Q: What is the target, and where does the binder sit?

A: The target is a LasR-specific antiactivator QslA domain-containing protein, or possibly one domain of it. The site is a mostly helical surface with both hydrophobic and polar side chains.

Q: The starting binder is a 94-residue minibinder, and these are the sequences.

Target: MIKPADVPLGRADFHAQHQVQAREQAEQWLAQRAHLQSSWFSWVATQLYQLSPPEYAAMVRRELQALTE

Starting binder: LPITANTIAILVPYFIKILVEDPGEQGFIVKIILSLYHVVKKFKKGSKERKRGVKLVKKLIKEAIKYVKASDNPDAKKLLKKLKKIDKLLSKLQ

Predicted structure:
Amino acid sequence: MIKPADVPLGRADFHAQHQVQAREQAEQWLAQRAHLQSSWFSWVATQLYQLSPPEYAAMVRRELQALTE
Amino acid sequence: LPITANTIAILVPYFIKILVEDPGEQGFIVKIILSLYHVVKKFKKGSKERKRGVKLVKKLIKEAIKYVKASDNPDAKKLLKKLKKIDKLLSKLQ
């Protein structure tokens, strides 16, 4: 018997919000690509390094890869 | 904000850690390496900053080659060609 009240909403929302936040961040960076052109990947490298925590930076990096395949 | 040799020195160990932890990042990191080559090429010819940038990017290339060779990435041959070409281009800058 699965009860929705037994699942903490805060943890599920936290994970979902971080994934959505990372996708939005990646989309914002991708929007700069036309402006930055050949400098874009170097710029992205500096942006990724500045993000905290490292686990969030990894989420953004993975979203970028998905958007630029 | 302009990217300096000090910036590259910070980024190299960061991306080496990613190569170790996430084999799926190889293609992305090769794109970073190519972009860093163009940054280093813009440093003043003969400068200490350029020589340092060359050494730093070559270190990242060496690690990338190591992990690409060890992988079953279907693009491995293509990535190795690109990495070796960028390494040669950096050698010409010295």

How are the mutations judged?

A: Structures and outcomes alike come from computational prediction, not measurement. Each design is compared with the template, the best design up to that point.

Q: Binder K31, in helix 2, rests against target F41. Is it true that K31Y leaves binding unaffected?

A: No, predicted binding drops sharply. No reliable complex emerges, so the tyrosine's contacts are unknown.

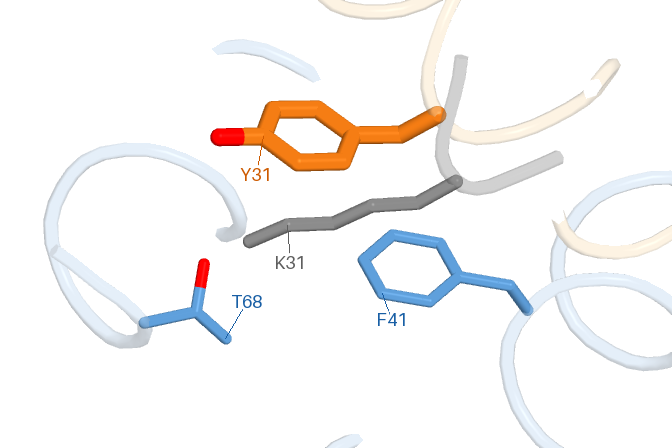
Binder K31Y near target F41 and T68, with the old side chain gray, the new one orange and target residues blue. Each close-up shows one of several predicted models, with close polar atoms joined by dashes; the description keeps to bonds found in a majority of the models.

Q: Consider K31V, which puts a smaller side chain beside target F41. Does it raise, lower or preserve binding?

A: It greatly lowers predicted binding, and the binder's placement is uncertain. Valine may be too short to replace lysine's long hydrocarbon stem.

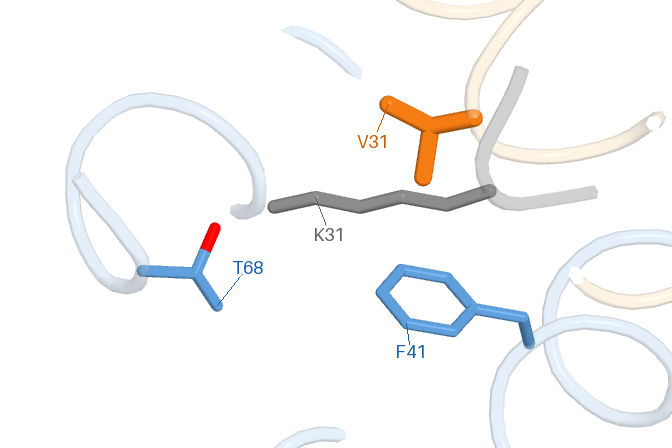
Binder K31V beside target F41 and T68.

Q: Suppose K31I replaces that lysine against target F41. What happens to binding?

A: Modelled binding decreases steeply, again without a dependable structure. Hydrophobic character alone seems insufficient here.

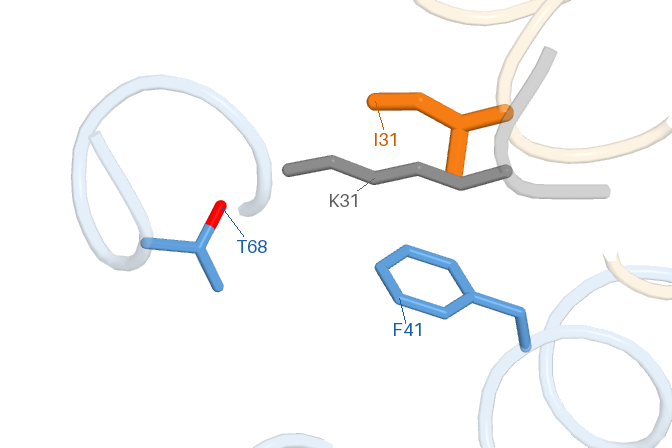
Binder K31I with target F41 and T68.

Q: Is K31T, a polar replacement at the same contact with target F41, tolerated without loss of affinity?

A: No, much of the predicted affinity is lost, and the binder has no convincing placement. K31 stays. All four replacements lack its flexible reach and positive charge, so either property could matter.

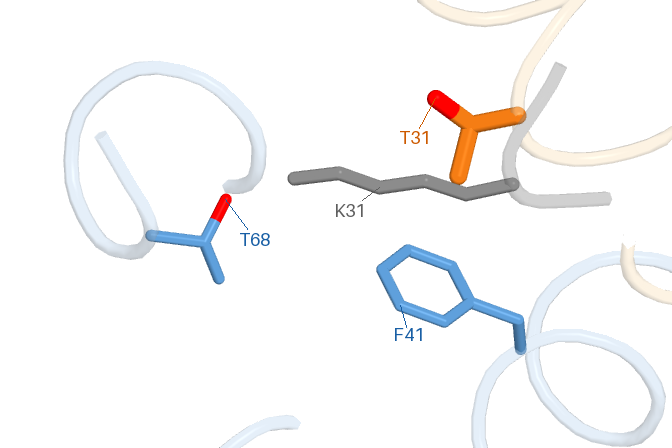
Binder K31T near target F41 and T68.

Q: Binder Y14, in helix 1, lies against target L48 and Y49 and hydrogen-bonds to the L48 backbone. True or false: Y14W weakens binding.

A: True, predicted binding is weaker. Tryptophan keeps both packing partners but loses the hydrogen bond, suggesting that tyrosine's hydroxyl matters. Binder L11 and I18 also lose contact with target T46 and R61, respectively. New contacts from binder L36 to target S42 and binder H38 to target S38 apparently do not compensate.

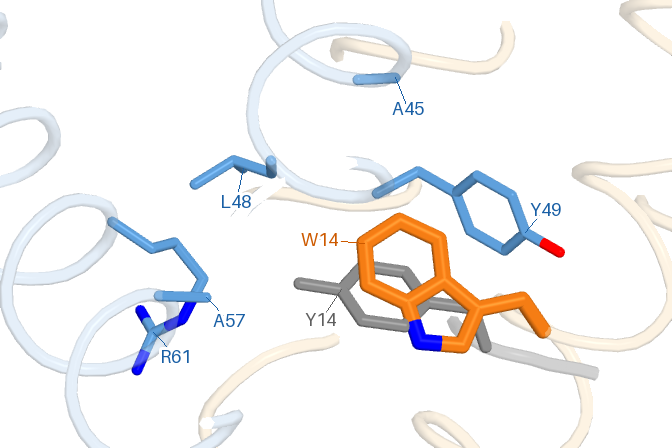
Binder Y14W among target A45, L48, Y49, A57 and R61.

Q: Binder S35, in helix 2, sits against target F41 and S42 and hydrogen-bonds to target S38 and S42. Which way does S35T shift affinity?

A: Far downward in the prediction, with no trustworthy complex. Threonine retains a hydroxyl, but its extra methyl group may crowd this close approach to the target backbone.

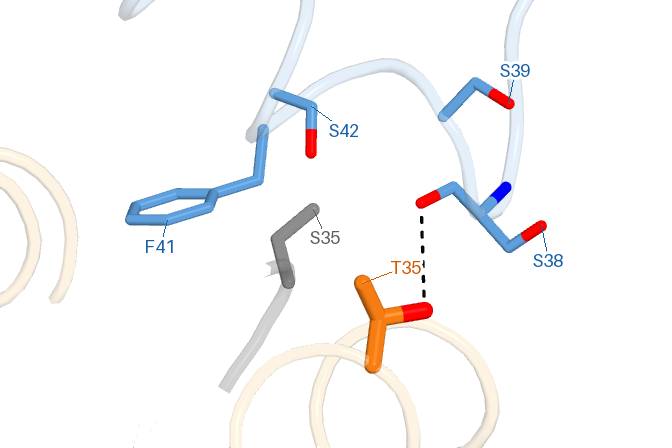
Binder S35T beside target S38, S39, F41 and S42.

Q: Binder I10, in helix 1, touches target Y49. Is it true that I10K leaves binding unaffected?

A: No, predicted binding rises, and I10K joins the template. Lysine touches the same target tyrosine, so the contacts do not explain the gain.

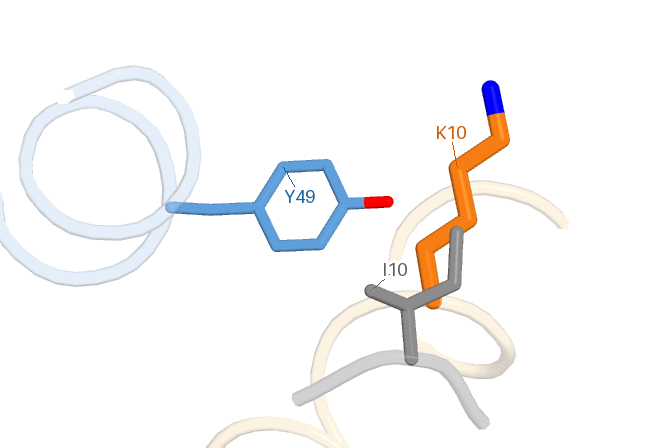
Binder I10K next to target Y49.

Q: Consider I3E, at a binder loop residue that leans on target S42 and T46. Does it raise, lower or preserve binding?

A: It lowers predicted binding. Glutamate makes no lasting target contact, although binder P2 now meets target S42. The charged side chain probably prefers water to the surface that isoleucine covers.

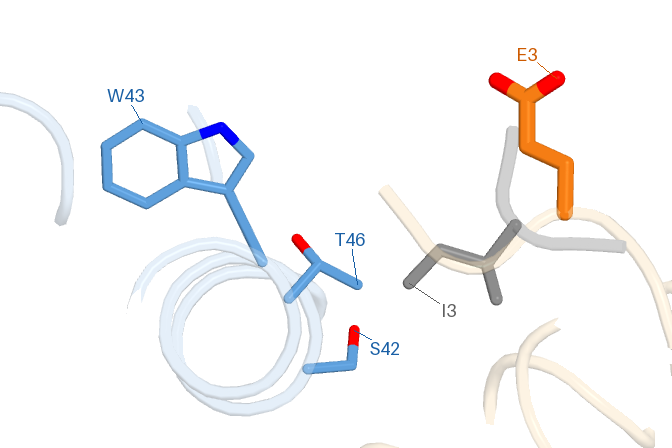
Binder I3E near target S42, W43 and T46.

Q: Binder E25, in helix 2, lies against target R61, forms a salt bridge with it and hydrogen-bonds to target Q65. What happens with E25A?

A: Predicted binding increases greatly, and the template now carries E25A alongside I10K. Alanine only grazes those target residues. In this design, binder D22 pairs with target R61 and R62, and binder K31 gains a hydrogen bond to the backbone of target T68, while binder F28 loses contact with target L48. A small side chain may let the helix settle into a fit worth more than glutamate's polar contacts.

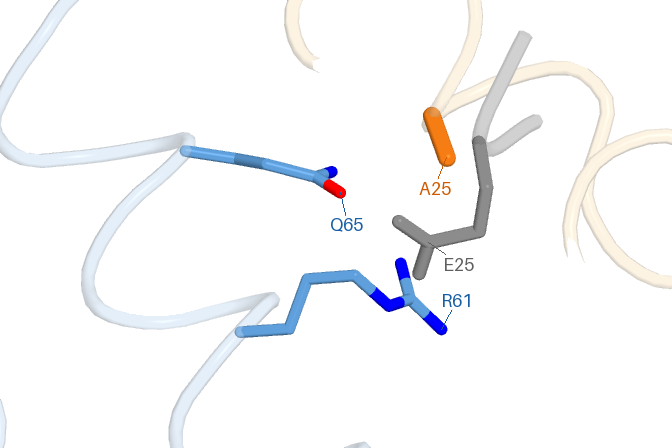
Binder E25A beside target R61 and Q65.

Q: Binder L36, in helix 2, only brushes target S42. Is L36M tolerated without loss of affinity?

A: Yes, predicted affinity is about the same, and the template keeps leucine. The backbones of binder M36 and S35 gain hydrogen bonds to target S42, with no evident benefit.

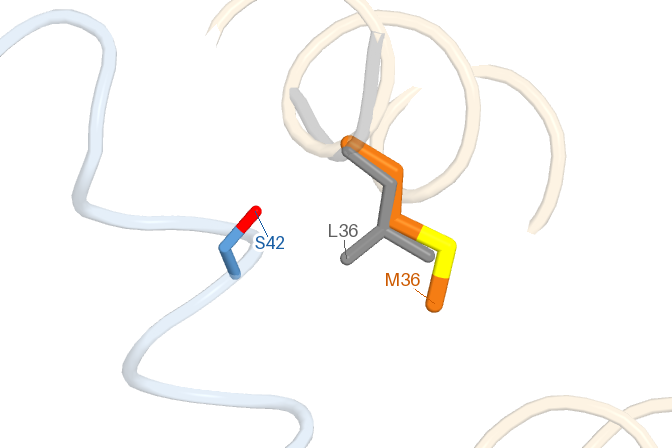
Binder L36M near target S42.

Q: Binder K10 rests on target Y49. True or false: reverting it with K10I weakens binding.

A: False, predicted binding barely shifts, and K10 stays. Isoleucine also contacts target Y49. Lysine's earlier advantage does not show with binder A25 present, so it may depend on the surrounding sequence.

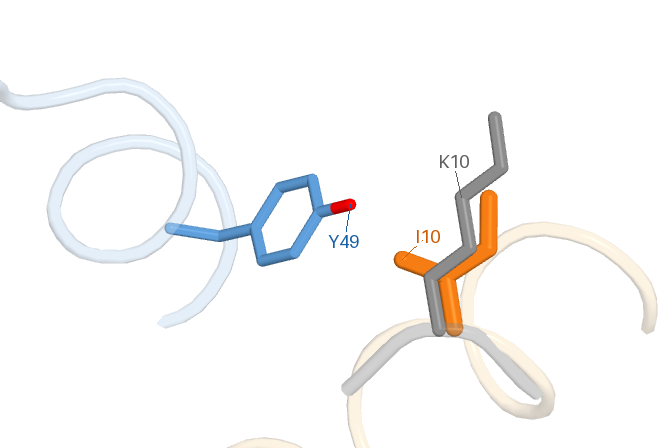
Binder K10I beside target Y49.

Q: Binder I32, in helix 2, nestles against target F41 and A45. Predict the direction in which I32R shifts affinity.

A: Downward, with a large predicted loss and no reliable bound arrangement. A long, charged arginine probably fits poorly on this hydrophobic patch, where it would have to shed water.

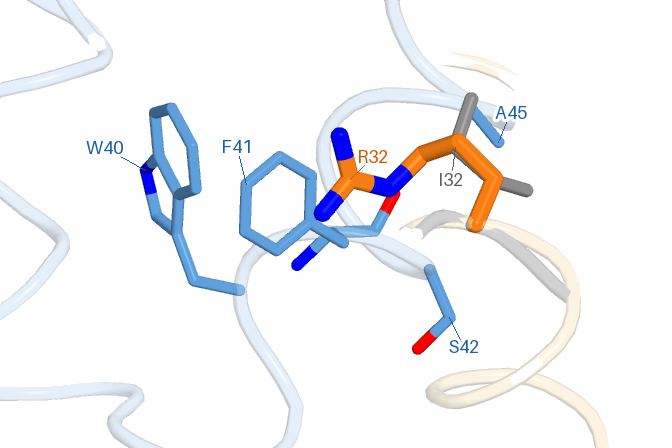
Binder I32R laid onto the template's pose, near target W40, F41, S42 and A45.

Q: Is it true that K10A, shortening the binder lysine that touches target Y49, leaves binding unaffected?

A: Yes, predicted binding is essentially unaffected, and the template is unchanged. Even alanine reaches target Y49, suggesting that this contact needs little side chain.

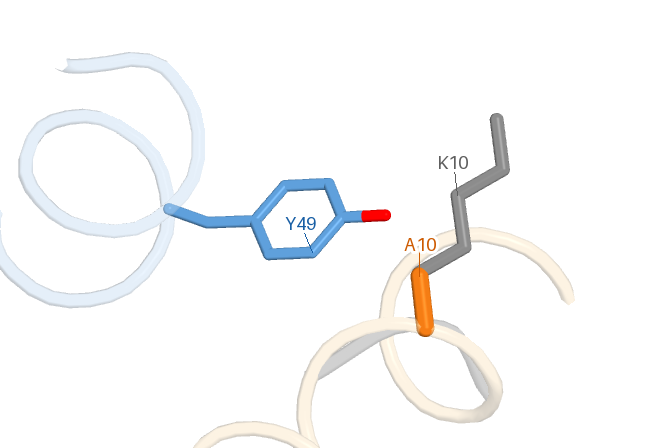
Binder K10A next to target Y49.

Q: Consider V20K, at a position in binder helix 1 with no persistent target contact. Does it raise, lower or preserve binding?

A: It preserves predicted binding, and valine stays. Binder F28 picks up target V44, but the lysine itself remains clear of the target, which probably explains the tolerance.

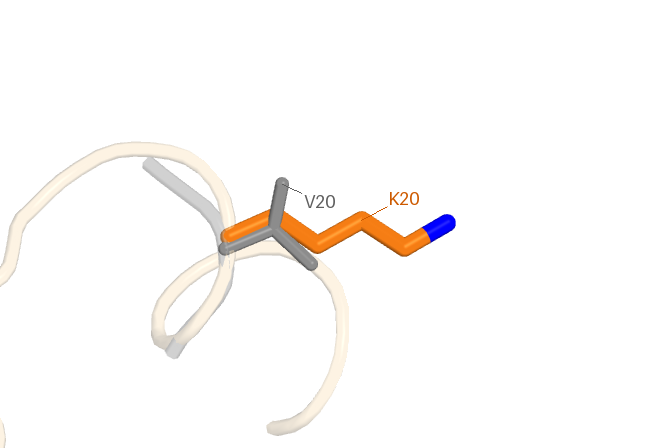
Binder V20K, with no target residue close enough to draw.

Q: Binder A25 only skims target R61 and Q65. What happens if A25H is introduced?

A: Computed binding decreases sharply. Histidine hydrogen-bonds to target R61 and lies against it and R62, while binder F28 gains target V44. However, binder K31 loses its bond to target T68. Like glutamate, histidine may make local contacts at the expense of the overall fit.

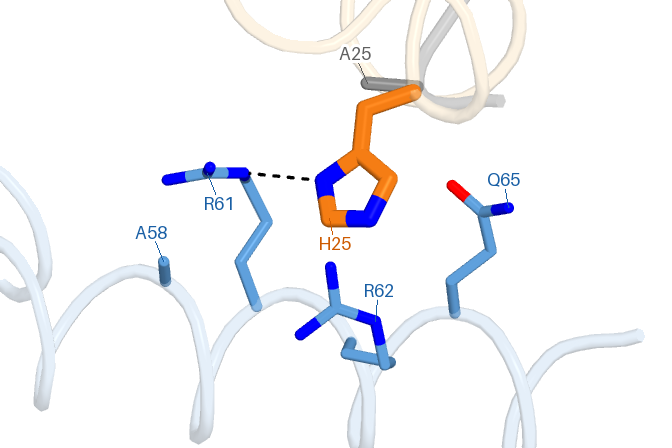
Binder A25H among target A58, R61, R62 and Q65.

Q: Binder S35 still touches target F41 and hydrogen-bonds to target S38 and S42. Is S35E tolerated without loss of affinity?

A: No, predicted affinity falls a long way. Glutamate keeps contact with target F41 but loses serine's hydrogen bonds. Binder K31 also loses its bond to target T68, though binder F28 regains target L48. Together with S35T, this suggests a space suited to a small, unbranched hydrogen-bond donor.

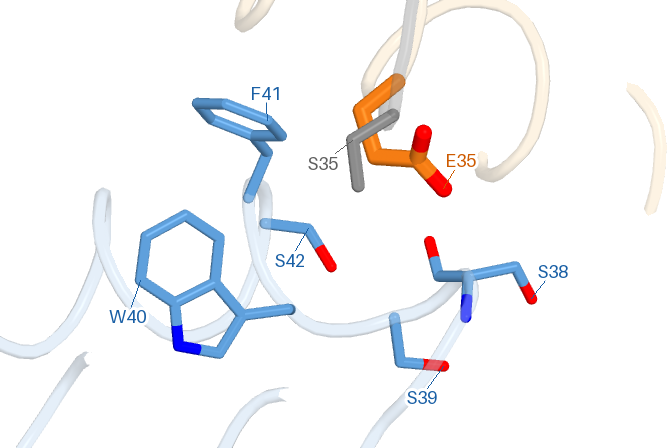
Binder S35E near target S38, S39, W40, F41 and S42.

Q: Binder I18, in helix 1, presses against target R61. True or false: I18Y weakens binding.

A: True, predicted binding is far weaker. Tyrosine loses that contact and only grazes target A57 and A58. Binder A25 gains target R61 and binder F28 gains target V44 and L48, but the bond from binder K31 to target T68 disappears. The larger ring may shift how both helices sit.

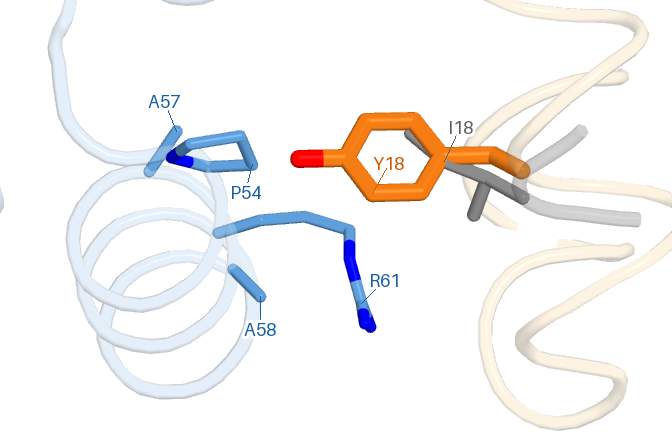
Binder I18Y among target P54, A57, A58 and R61.

Q: Which design is best overall?

A: The template carrying I10K and E25A, which is predicted to bind far better than the start.

Final binder: LPITANTIAKLVPYFIKILVEDPGAQGFIVKIILSLYHVVKKFKKGSKERKRGVKLVKKLIKEAIKYVKASDNPDAKKLLKKLKKIDKLLSKLQ

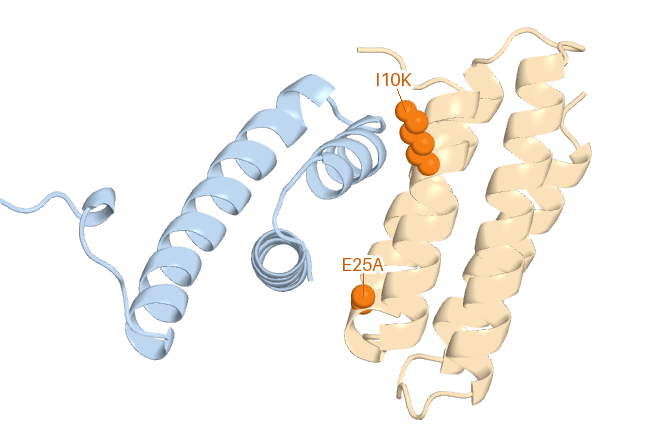
The final complex, with the target pale blue, the binder pale orange and the changed binder side chains K10 and A25 as orange spheres.

Q: What does this target want from a binder?

A: The predictions favor a hydrophobic center, with binder L11, F15, F28 and I32 covering the surface around target F41, A45 and Y49, though only I32 is varied among these. Around it they favor isoleucine at binder positions 3 and 18, and Y14 for its hydrogen bond to the backbone of target L48.

At the polar edges, they favor binder S35 beside target S38 and S42, the long binder K31 across target F41 toward T68, and the small binder A25 near target R61. Binder D22, never varied, supplies salt bridges to target R61 and R62. Binder positions 10, 20 and 36 accept the replacements tried in the final template.

The predictions argue against the charged replacements at binder positions 3 and 32, larger side chains at 14, 18, 25 and 35, and aromatic or beta-branched ones at 31. They appear to reward overall fit more than an extra local contact.